# A minibinder against a bacterial polyketide cyclase family protein

The binder covered a largely nonpolar surface, formed by a helix rich in aromatic residues together with neighboring strands and loops. This surface belonged to the target, a bacterial protein of the polyketide cyclase / dehydrase and lipid transport family. All structures and outcomes here were computed predictions, and none was tested experimentally.

Target sequence: MNRLKRNYFYKGHDHSEAAWHFSFQYQTDLPVETIWPVLGRIQDWPKVDNRVAYVRINEAPAAGVAYRLKPFKTPELKMQIVKFEPPFLYSDLCRLPGAQVYFSHQLSKTGKETLIRASIEIDGPLTKFWVAVFGDKFAAGLHEQTERLLIVARGGIE

Starting binder, a helical design of 94 residues: SSFRELARIFLEELEREEREAEGEEEEEEDEEDLEEKASELEEFLIAFLRDGGSSSKKARKEMEEFLELYREYKEAVKNGNRSEFLRRLRLRLQ

A model of the two together, with the target as the first chain:
Amino acid sequence: MNRLKRNYFYKGHDHSEAAWHFSFQYQTDLPVETIWPVLGRIQDWPKVDNRVAYVRINEAPAAGVAYRLKPFKTPELKMQIVKFEPPFLYSDLCRLPGAQVYFSHQLSKTGKETLIRASIEIDGPLTKFWVAVFGDKFAAGLHEQTERLLIVARGGIE
Amino acid sequence: SSFRELARIFLEELEREEREAEGEEEEEEDEEDLEEKASELEEFLIAFLRDGGSSSKKARKEMEEFLELYREYKEAVKNGNRSEFLRRLRLRLQ
């Protein structure tokens, strides 16, 4: 079976129908090649993000690979990588009861700098419930995650 | 509210199972799916509340209300009162 087909969350589905959406853009003077190693080493996230307790991944990151992510104060999450295109694109899917959450990080070169676009989309019958449960974590967390990513990346070139 | 949406989805699936038990619809996949989904949600919410998640007081109350509703459902089934539970839930949501 084609793993990409099994994992395609919006097979024939219009993203404009997502029940909840949040996106964030950030321009940084760091090059893509400096940022991507921090973002793309999923197994190392607990070492660079103090909100992550552990990651359990048994394969090299790639589209279709499943893994488990345990944030502090949140149950272990069932994750699946949807796109993994170094050094530009990383997206994954979190399966929650009654909903699916799609996370995306896109890096684009802007001269010697980088534009980061991060987004969250939620779809499913229980979307409003999960927004109520995780709402503050989704929006503020995405912004904070991006800032921490850049702090770690900058520290690596000093 | 998000609790009302969750309870309505739950009620709709329970009523579908009742129609299937009466022979009006196919019964196998929908019944298994509801039980599995409800059990996963129950386990997730119990773990979330135990770990002190960073949800609002309103969200925690809604999670607790669903867990109580689910416990009431399981007790009703155990005591042969499923139909009465569905009737009461339907009224509560209207």
């Amino acid at each position: 079976m084609n793993r990409l087909k099994r994992n395609y969350f919006y097979k024939g589905h219009d993203h404009s129908e997502a029940a909840w959406h949040f996106s964030f853009q950030y321009q940084t003077d760091l090059p893509v090649e400096t940022i991507w190693p921090v973002l793309g080493r999923i197994q190392d996230w607990p070492k660079v993000d103090n909100r992550v307790a552990y990651v359990r991944i048994n394969e090299a990151p790639a589209a279709g690979v499943a893994y488990r992510l345990k944030p502090f104060k949140t149950p272990e999450l069932k994750m699946q990588i949807v796109k993994f295109e170094p050094p530009f694109l990383y997206s994954d899917l979190c399966r929650l009861p009654g909903a699916q959450v799609y996370f995306s990080h896109q890096l684009s070169k802007t001269g010697k700098e980088t534009l980061i676009r991060a987004s969250i989309e939620i779809d499913g019958p229980l979307t409003k419930f999960w927004v109520a449960v995780f709402g503050d974590k989704f929006a503020a967390g995405l912004h904070e995650q991006t800032e921490r990513l850049l702090i770690v990346a900058r520290g690596g070139i000093e | 509210s998000s609790f009302r949406e969750l309870a309505r989805i739950f009620l709709e699936e329970l009523e579908r199972e009742e129609r299937e038990a009466e022979g009006e619809e196919e019964e196998e996949e929908d019944e298994e799916d509801l039980e599995e989904k409800a059990s996963e949600l129950e386990e997730f919410l119990i773990a979330f509340l135990r770990d002190g998640g960073s949800s609002s007081k309103k969200a925690r109350k809604e999670m607790e209300e669903f867990l109580e509703l689910y416990r009431e459902y399981k007790e009703a089934v155990k005591n042969g009162n499923r139909s009465e539970f569905l009737r009461r839930l339907r009224l509560r949501l209207q």

Binder helix 2 supplied most of the starting interface through L41, F44, L45, A47 and F48. From elsewhere in the binder, L6 in helix 1 met target F129, D51 in the loop after helix 2 met target K73, and M63 in helix 3 met target V133. Each variant was made from, and compared with, the best design so far, called the incumbent.

## Helix 2 and its surroundings

Together, E40R, L41P, A47Y and E62R greatly decreased the binder's predicted affinity. In helix 2, L41 had rested against target P97, F129 and W130, A47 had met target P75, and E40 had grazed the surface; E62 in helix 3 had no regular partner. The variant could not be placed reliably. Proline may have disrupted the main binding helix, but its effect was not isolated.

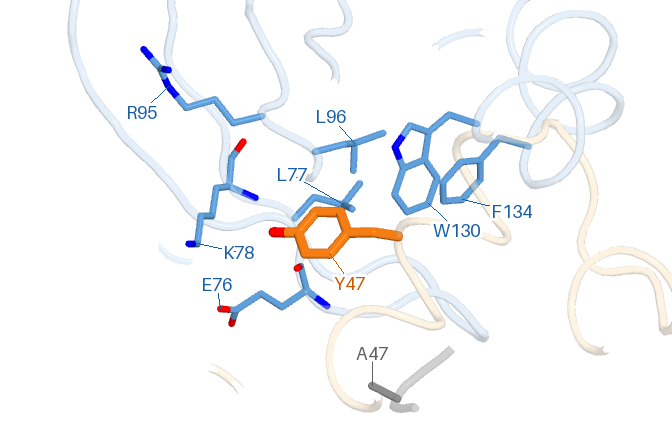
A47Y laid onto the earlier pose near target L77, L96 and W130, with the old side chain gray, the new one orange and target residues blue. Throughout, dashed lines are the polar contacts of just the one model drawn; some don't hold up in repeat predictions, and the text doesn't count them.

A59S likely made the binder neither tighter nor looser. Both side chains only brushed target V133 from helix 3. The pose shifted and binder G53 gained a backbone hydrogen bond to target K137, without net benefit.

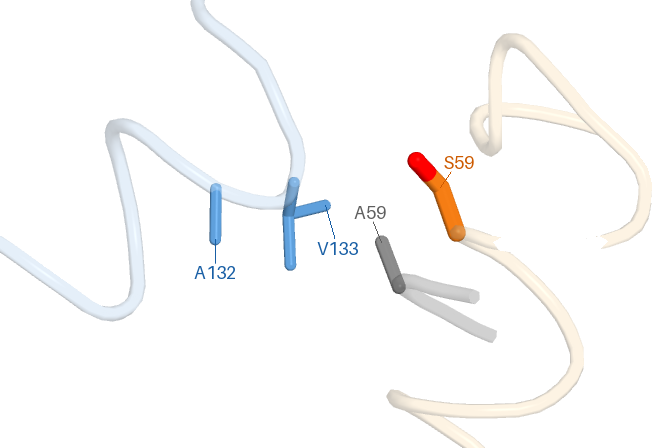
A59S beside target A132 and V133.

The predicted change in binding for L6Q, I9D, F44I and D51S was a large decrease. F44 had sat among target P75, L77, L96, W130 and F134, while L6 had met target F129, I9 had skimmed target P125 and L126, and D51 had touched target K73. No dependable pose emerged. A more polar helix 1 and a smaller residue 44 could both have weakened nonpolar packing.

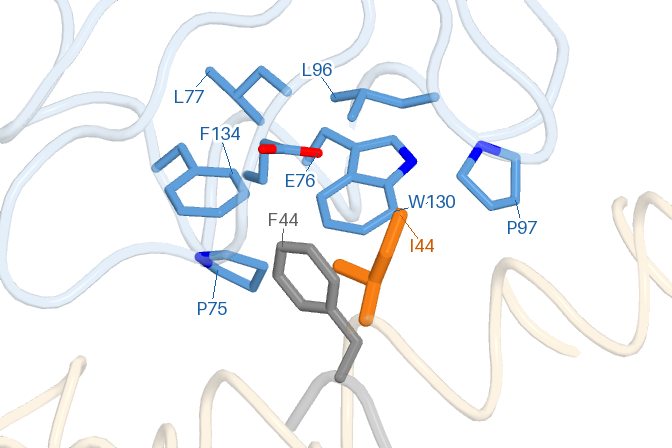
F44I with target P75, L77, L96, W130 and F134.

D51F with A59Y was estimated to diminish binding. Aromatic rings replaced small side chains beside target K73 and V133, respectively, and the binder's placement became uncertain. Either ring may have been too bulky for its site.

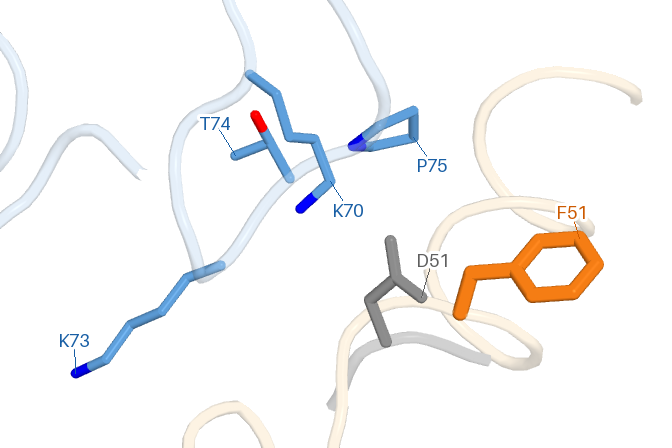
D51F near target K70, K73, T74 and P75.

The S83R variant was predicted to bind about as tightly as the incumbent. The pose moved, but neither residue at this helix 4 position engaged the target consistently. The starting design remained the incumbent.

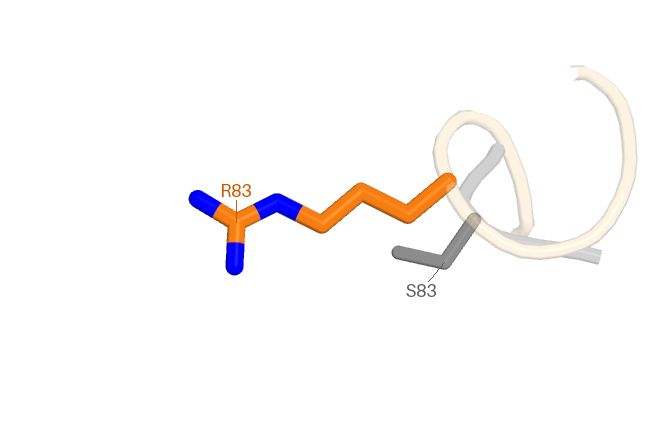
S83R, with the old binder laid onto the new pose and no target residue near enough to draw.

Against the incumbent, D51L won on predicted affinity by a wide margin. Aspartate had touched only target K73, whereas leucine lay along target K73, T74 and P75. The pose shifted, and binder E40 settled against target P97. Leucine probably suited the nonpolar parts of this target loop, covering them without the cost of stripping water from a carboxylate. This variant became the incumbent.

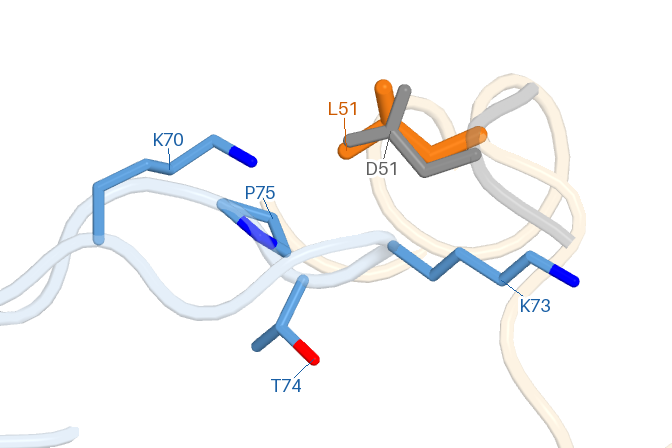
D51L near target K70, K73, T74 and P75.

## Helices 1 and 2 along the interface

Within the binder, L6A decreased predicted affinity. Leucine had reached both target L126 and F129, but alanine reached only F129. The shorter side chain probably left part of this hydrophobic patch uncovered, and L6 was retained.

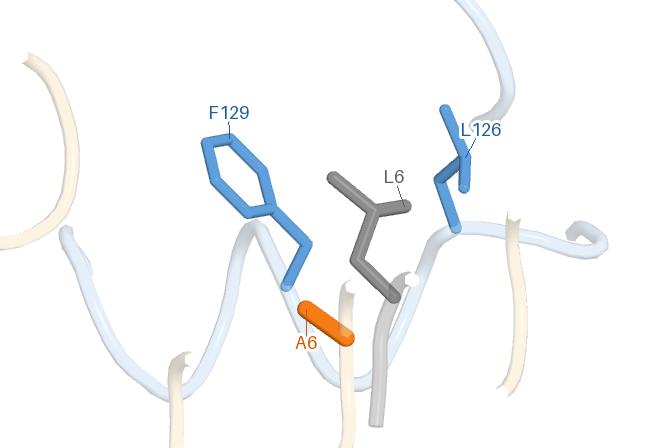
L6A beside target L126 and F129.

E13I, D33A, L34F and F44I were predicted to make a far looser binder. Of the original residues, only F44 had lasting contacts, with target P75, L77, L96, P97 and W130. That made loss of its ring the likeliest cause, although the variant had no reliable pose and the other replacements could have disturbed the binder's fold.

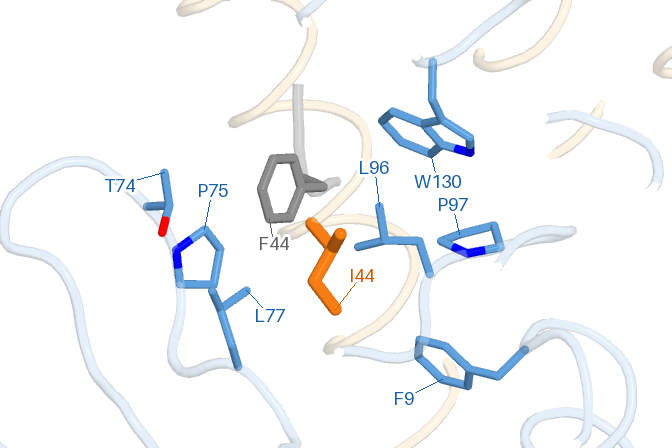
F44I among target P75, L77, L96, P97 and W130.

For E5Y, computed binding was essentially unchanged. In helix 1, glutamate had formed a salt bridge with target K128. Tyrosine gave up that charge pair but still leaned on the lysine in a shifted pose, so ring packing may have offset the loss. The incumbent stayed.

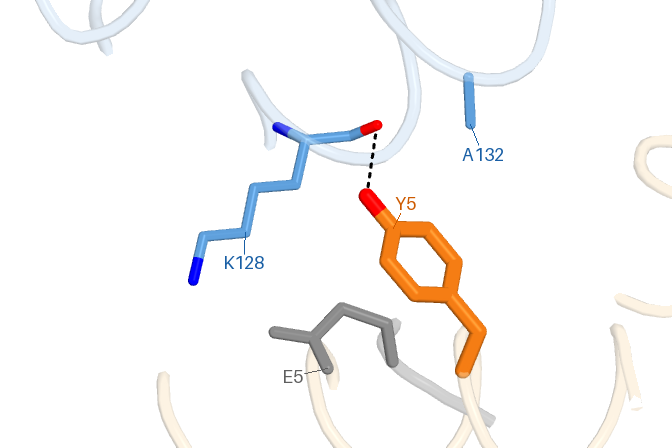
E5Y with target K128 and A132.

E5Y combined with I9V was estimated to leave binding about the same. This time, again in a shifted pose, Y5 hydrogen-bonded to the backbone of target P125 and lay against target P125, L126 and K128. The salt bridge was gone, as was the faint contact of binder I9 with target P125 and K128. Gains and losses may have cancelled, and the pair was not kept.

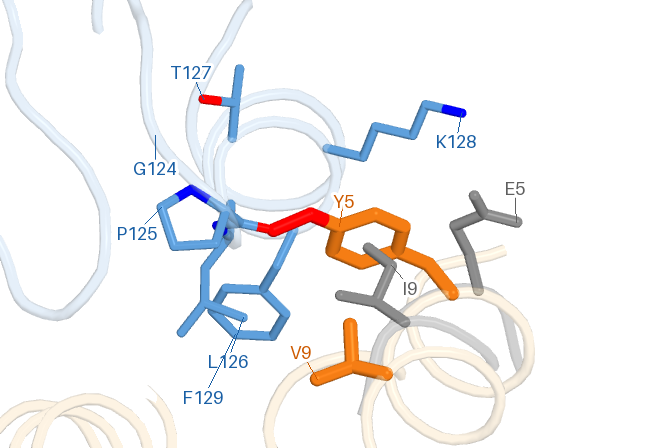
E5Y and I9V beside target P125, L126 and K128.

The variant carrying E5Y, K37I, S55V and L86M was predicted to bind more tightly than the incumbent. Y5 again traded its predecessor's salt bridge for a hydrogen bond to the backbone of target P125. In helix 2, K37 had touched target G98, whereas I37 met target L4. Loop residue 55, previously unengaged, reached target F134 as valine, while residue 86 in helix 4 stayed out of contact.

Because E5Y alone had been neutral, the new nonpolar contacts of I37 and V55 were plausible contributors, though neither was tested separately. All four replacements were carried forward, in a pose that also brought binder R16 near the like charge of target R3.

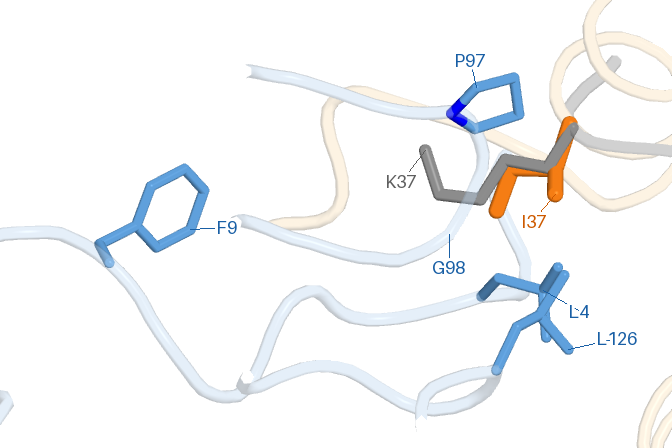
K37I with target L4, P97, G98 and L126.

Against this new incumbent, E13M, I37T, E40L and F48L lost on predicted affinity. Binder residues 13 and 37 both let go of target L4, while L40 and L48 kept their predecessors' partners. The pose shifted, separating binder L41 from target F129 and binder F44 from target F134. New contacts elsewhere apparently did not compensate, and no single replacement could be blamed.

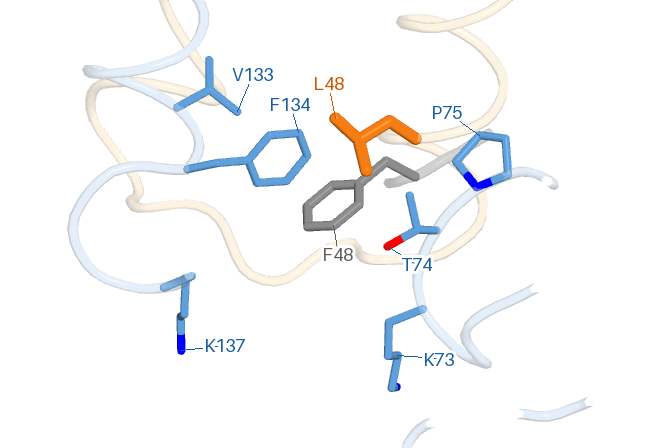
F48L near target T74, P75 and F134.

The combination of S2V, E15W, F44Q and L51S sharply decreased modelled affinity. Residue 2 still met target F129, and residue 15 remained unengaged. Q44, however, touched only target P97, abandoning the hydrophobic cluster that had surrounded the ring. S51 hydrogen-bonded to the backbone of target K73 but lost leucine's packing along that loop. Polar side chains at these two sites probably explained much of the decline.

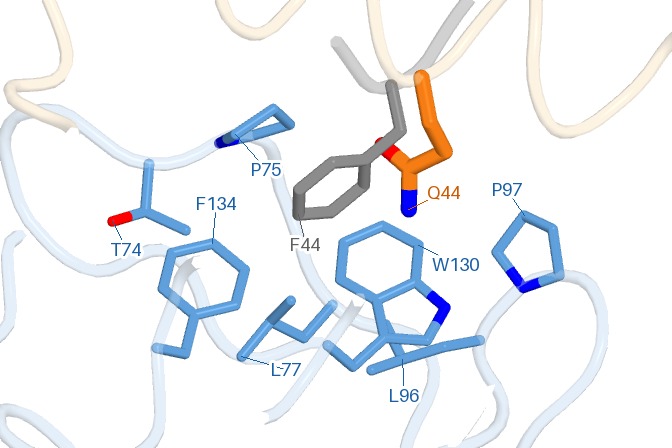
F44Q among target P75, L77, L96, P97 and W130.

## Contacts near the target's N-terminus

L6F, R16K, E20R and E29V likely left the binder neither tighter nor looser. F6 kept target L126 but lost target F129, while K16 no longer approached target R3, presumably easing repulsion. Residues 20 and 29 had no regular partners before or after, and binder I37 switched from target L4 to L126. None of the replacements was kept.

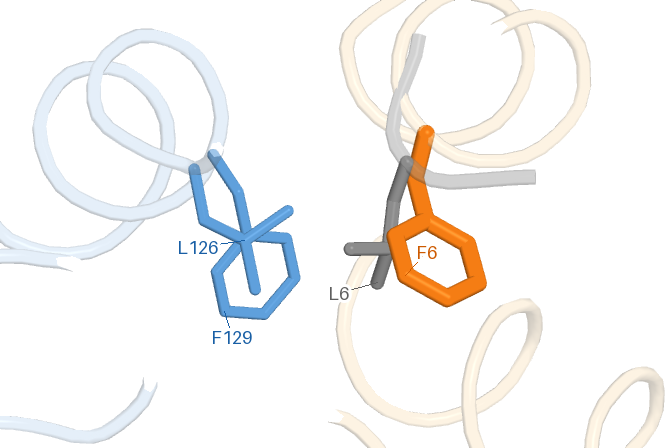
L6F beside target L126 and F129.

The predicted change in binding for E13A with D33T was negligible. Residue 13 lost target L4 and only grazed target M1, while loop residue 33 moved its light touch from target N2 to R3. Binder E32 gained a backbone hydrogen bond with target L4, and binder E36 a salt bridge with target R6. These additions brought no net advantage, and the incumbent stood.

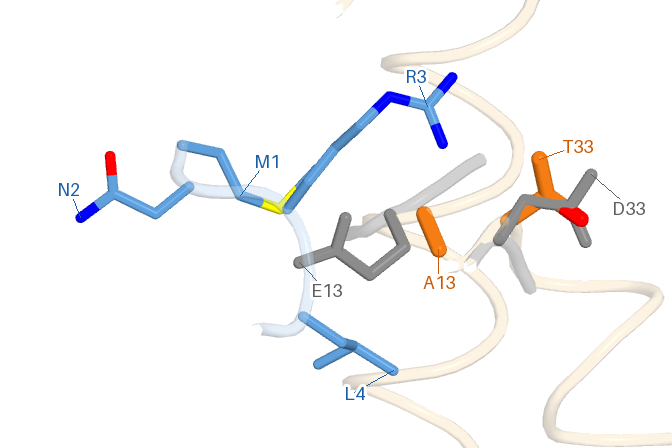
D33T and E13A with target M1, N2, R3 and L4.

## The target's aromatic helix and adjoining loops

R16K, F44I, A59G and E62K were estimated to weaken binding. I44 touched target P75, P97 and W130 but missed L77, L96 and F134, which phenylalanine had reached. In helix 3, G59 nearly lost target V133, while K62 settled against target A132 and V133. K16 again left target R3. Reduced reach at position 44 was a plausible cause, although glycine could also have destabilized helix 3.

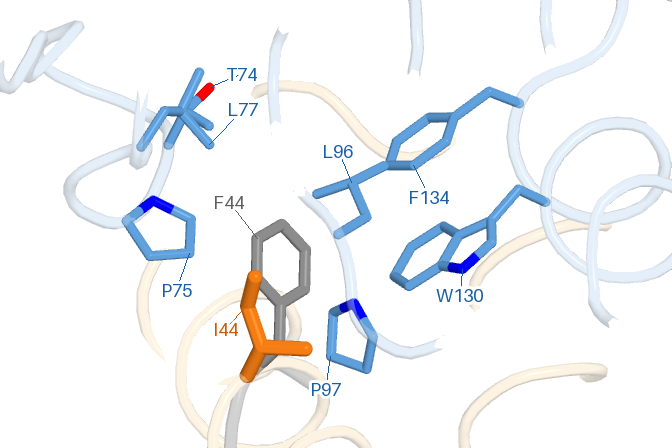
F44I with target P75, L77, L96, W130 and F134.

The complex with Y5F and E62P was predicted to be about as tight as the incumbent's. Lacking the hydroxyl, F5 lost the hydrogen bond to target P125, but it kept target L126 and K128 and added F129. Residue 62 only skimmed the target helix in either form. The hydrogen bond thus seemed dispensable in this setting, and the incumbent was unchanged.

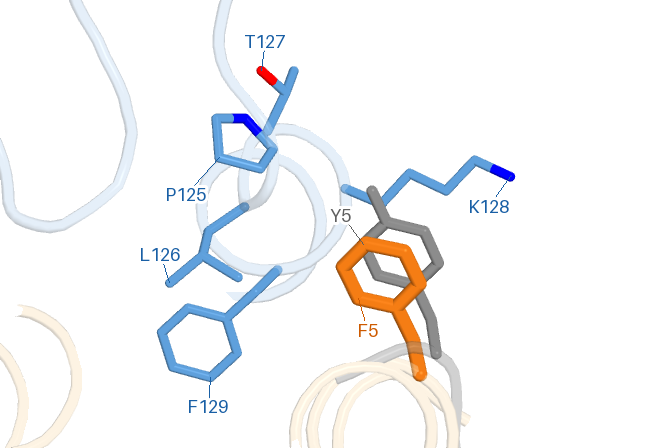
Y5F beside target P125, L126, K128 and F129.

Against the incumbent, F48Q with A59N won on predicted affinity. Q48 lost target T74 but kept target P75 and F134, and added a hydrogen bond to the backbone of target K73. N59 rested on target V133, as alanine had. Elsewhere, binder Y5, F44 and S54 gained target F129, P97 and K73, respectively, while binder M63 lost target F134. Glutamine may have suited a boundary between nonpolar side chains and exposed backbone, but its contribution was not separated from that of N59. Both replacements were kept.

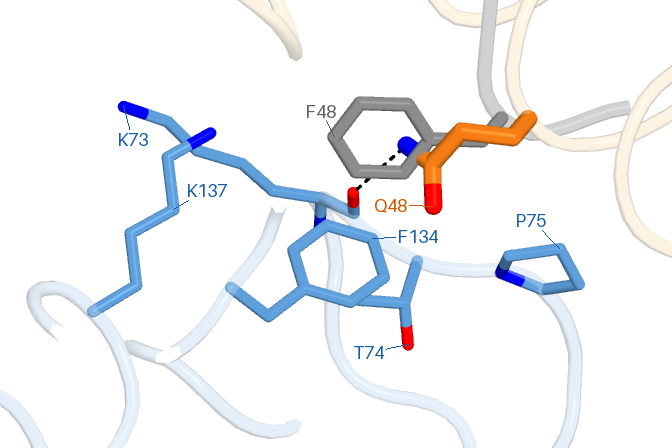
F48Q near target K73, T74, P75 and F134.

## What the target wants from a binder

That variant was the best overall and was predicted to bind far better than the start. It carried E5Y, K37I, F48Q, D51L, S55V, A59N and L86M, and its interface was modelled with confidence.

Final sequence: SSFRYLARIFLEELEREEREAEGEEEEEEDEEDLEEIASELEEFLIAQLRLGGSVSKKNRKEMEEFLELYREYKEAVKNGNRSEFMRRLRLRLQ

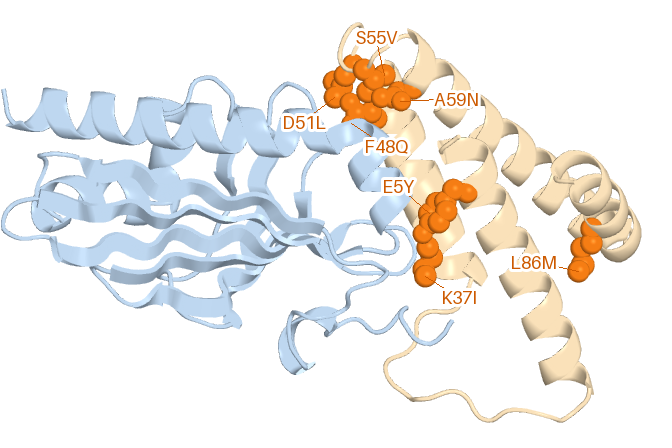
The whole final complex, with the target pale blue, the binder pale orange and side chains that differ from the start as orange spheres.

The predictions favored a hydrophobic center on binder helix 2, with F44 among target P75, L77, L96, P97 and W130, supported by L41, L45 and A47. They also favored leucine on each flank: at position 51 against the target loop around K73, and at position 6 across target L126 and F129. These two preferences had the clearest support, because each came from a single replacement.

Around that center, the favored combinations included nonpolar I37 by target L4, Q48 reaching the backbone of target K73, and modestly sized N59 on target V133. V55 arrived with I37 but had no steady contact in the final complex. Position 5 tolerated glutamate or an aromatic ring, and extra polar contacts with the target's N-terminus gave no evident gain.

The predictions argued against shortening L6 to alanine and against replacing F44 with isoleucine or glutamine, although F44 was never changed alone. Combinations that put proline at position 41, serine at position 51, polar residues at both 6 and 9, or aromatic rings at both 51 and 59 were also disfavored.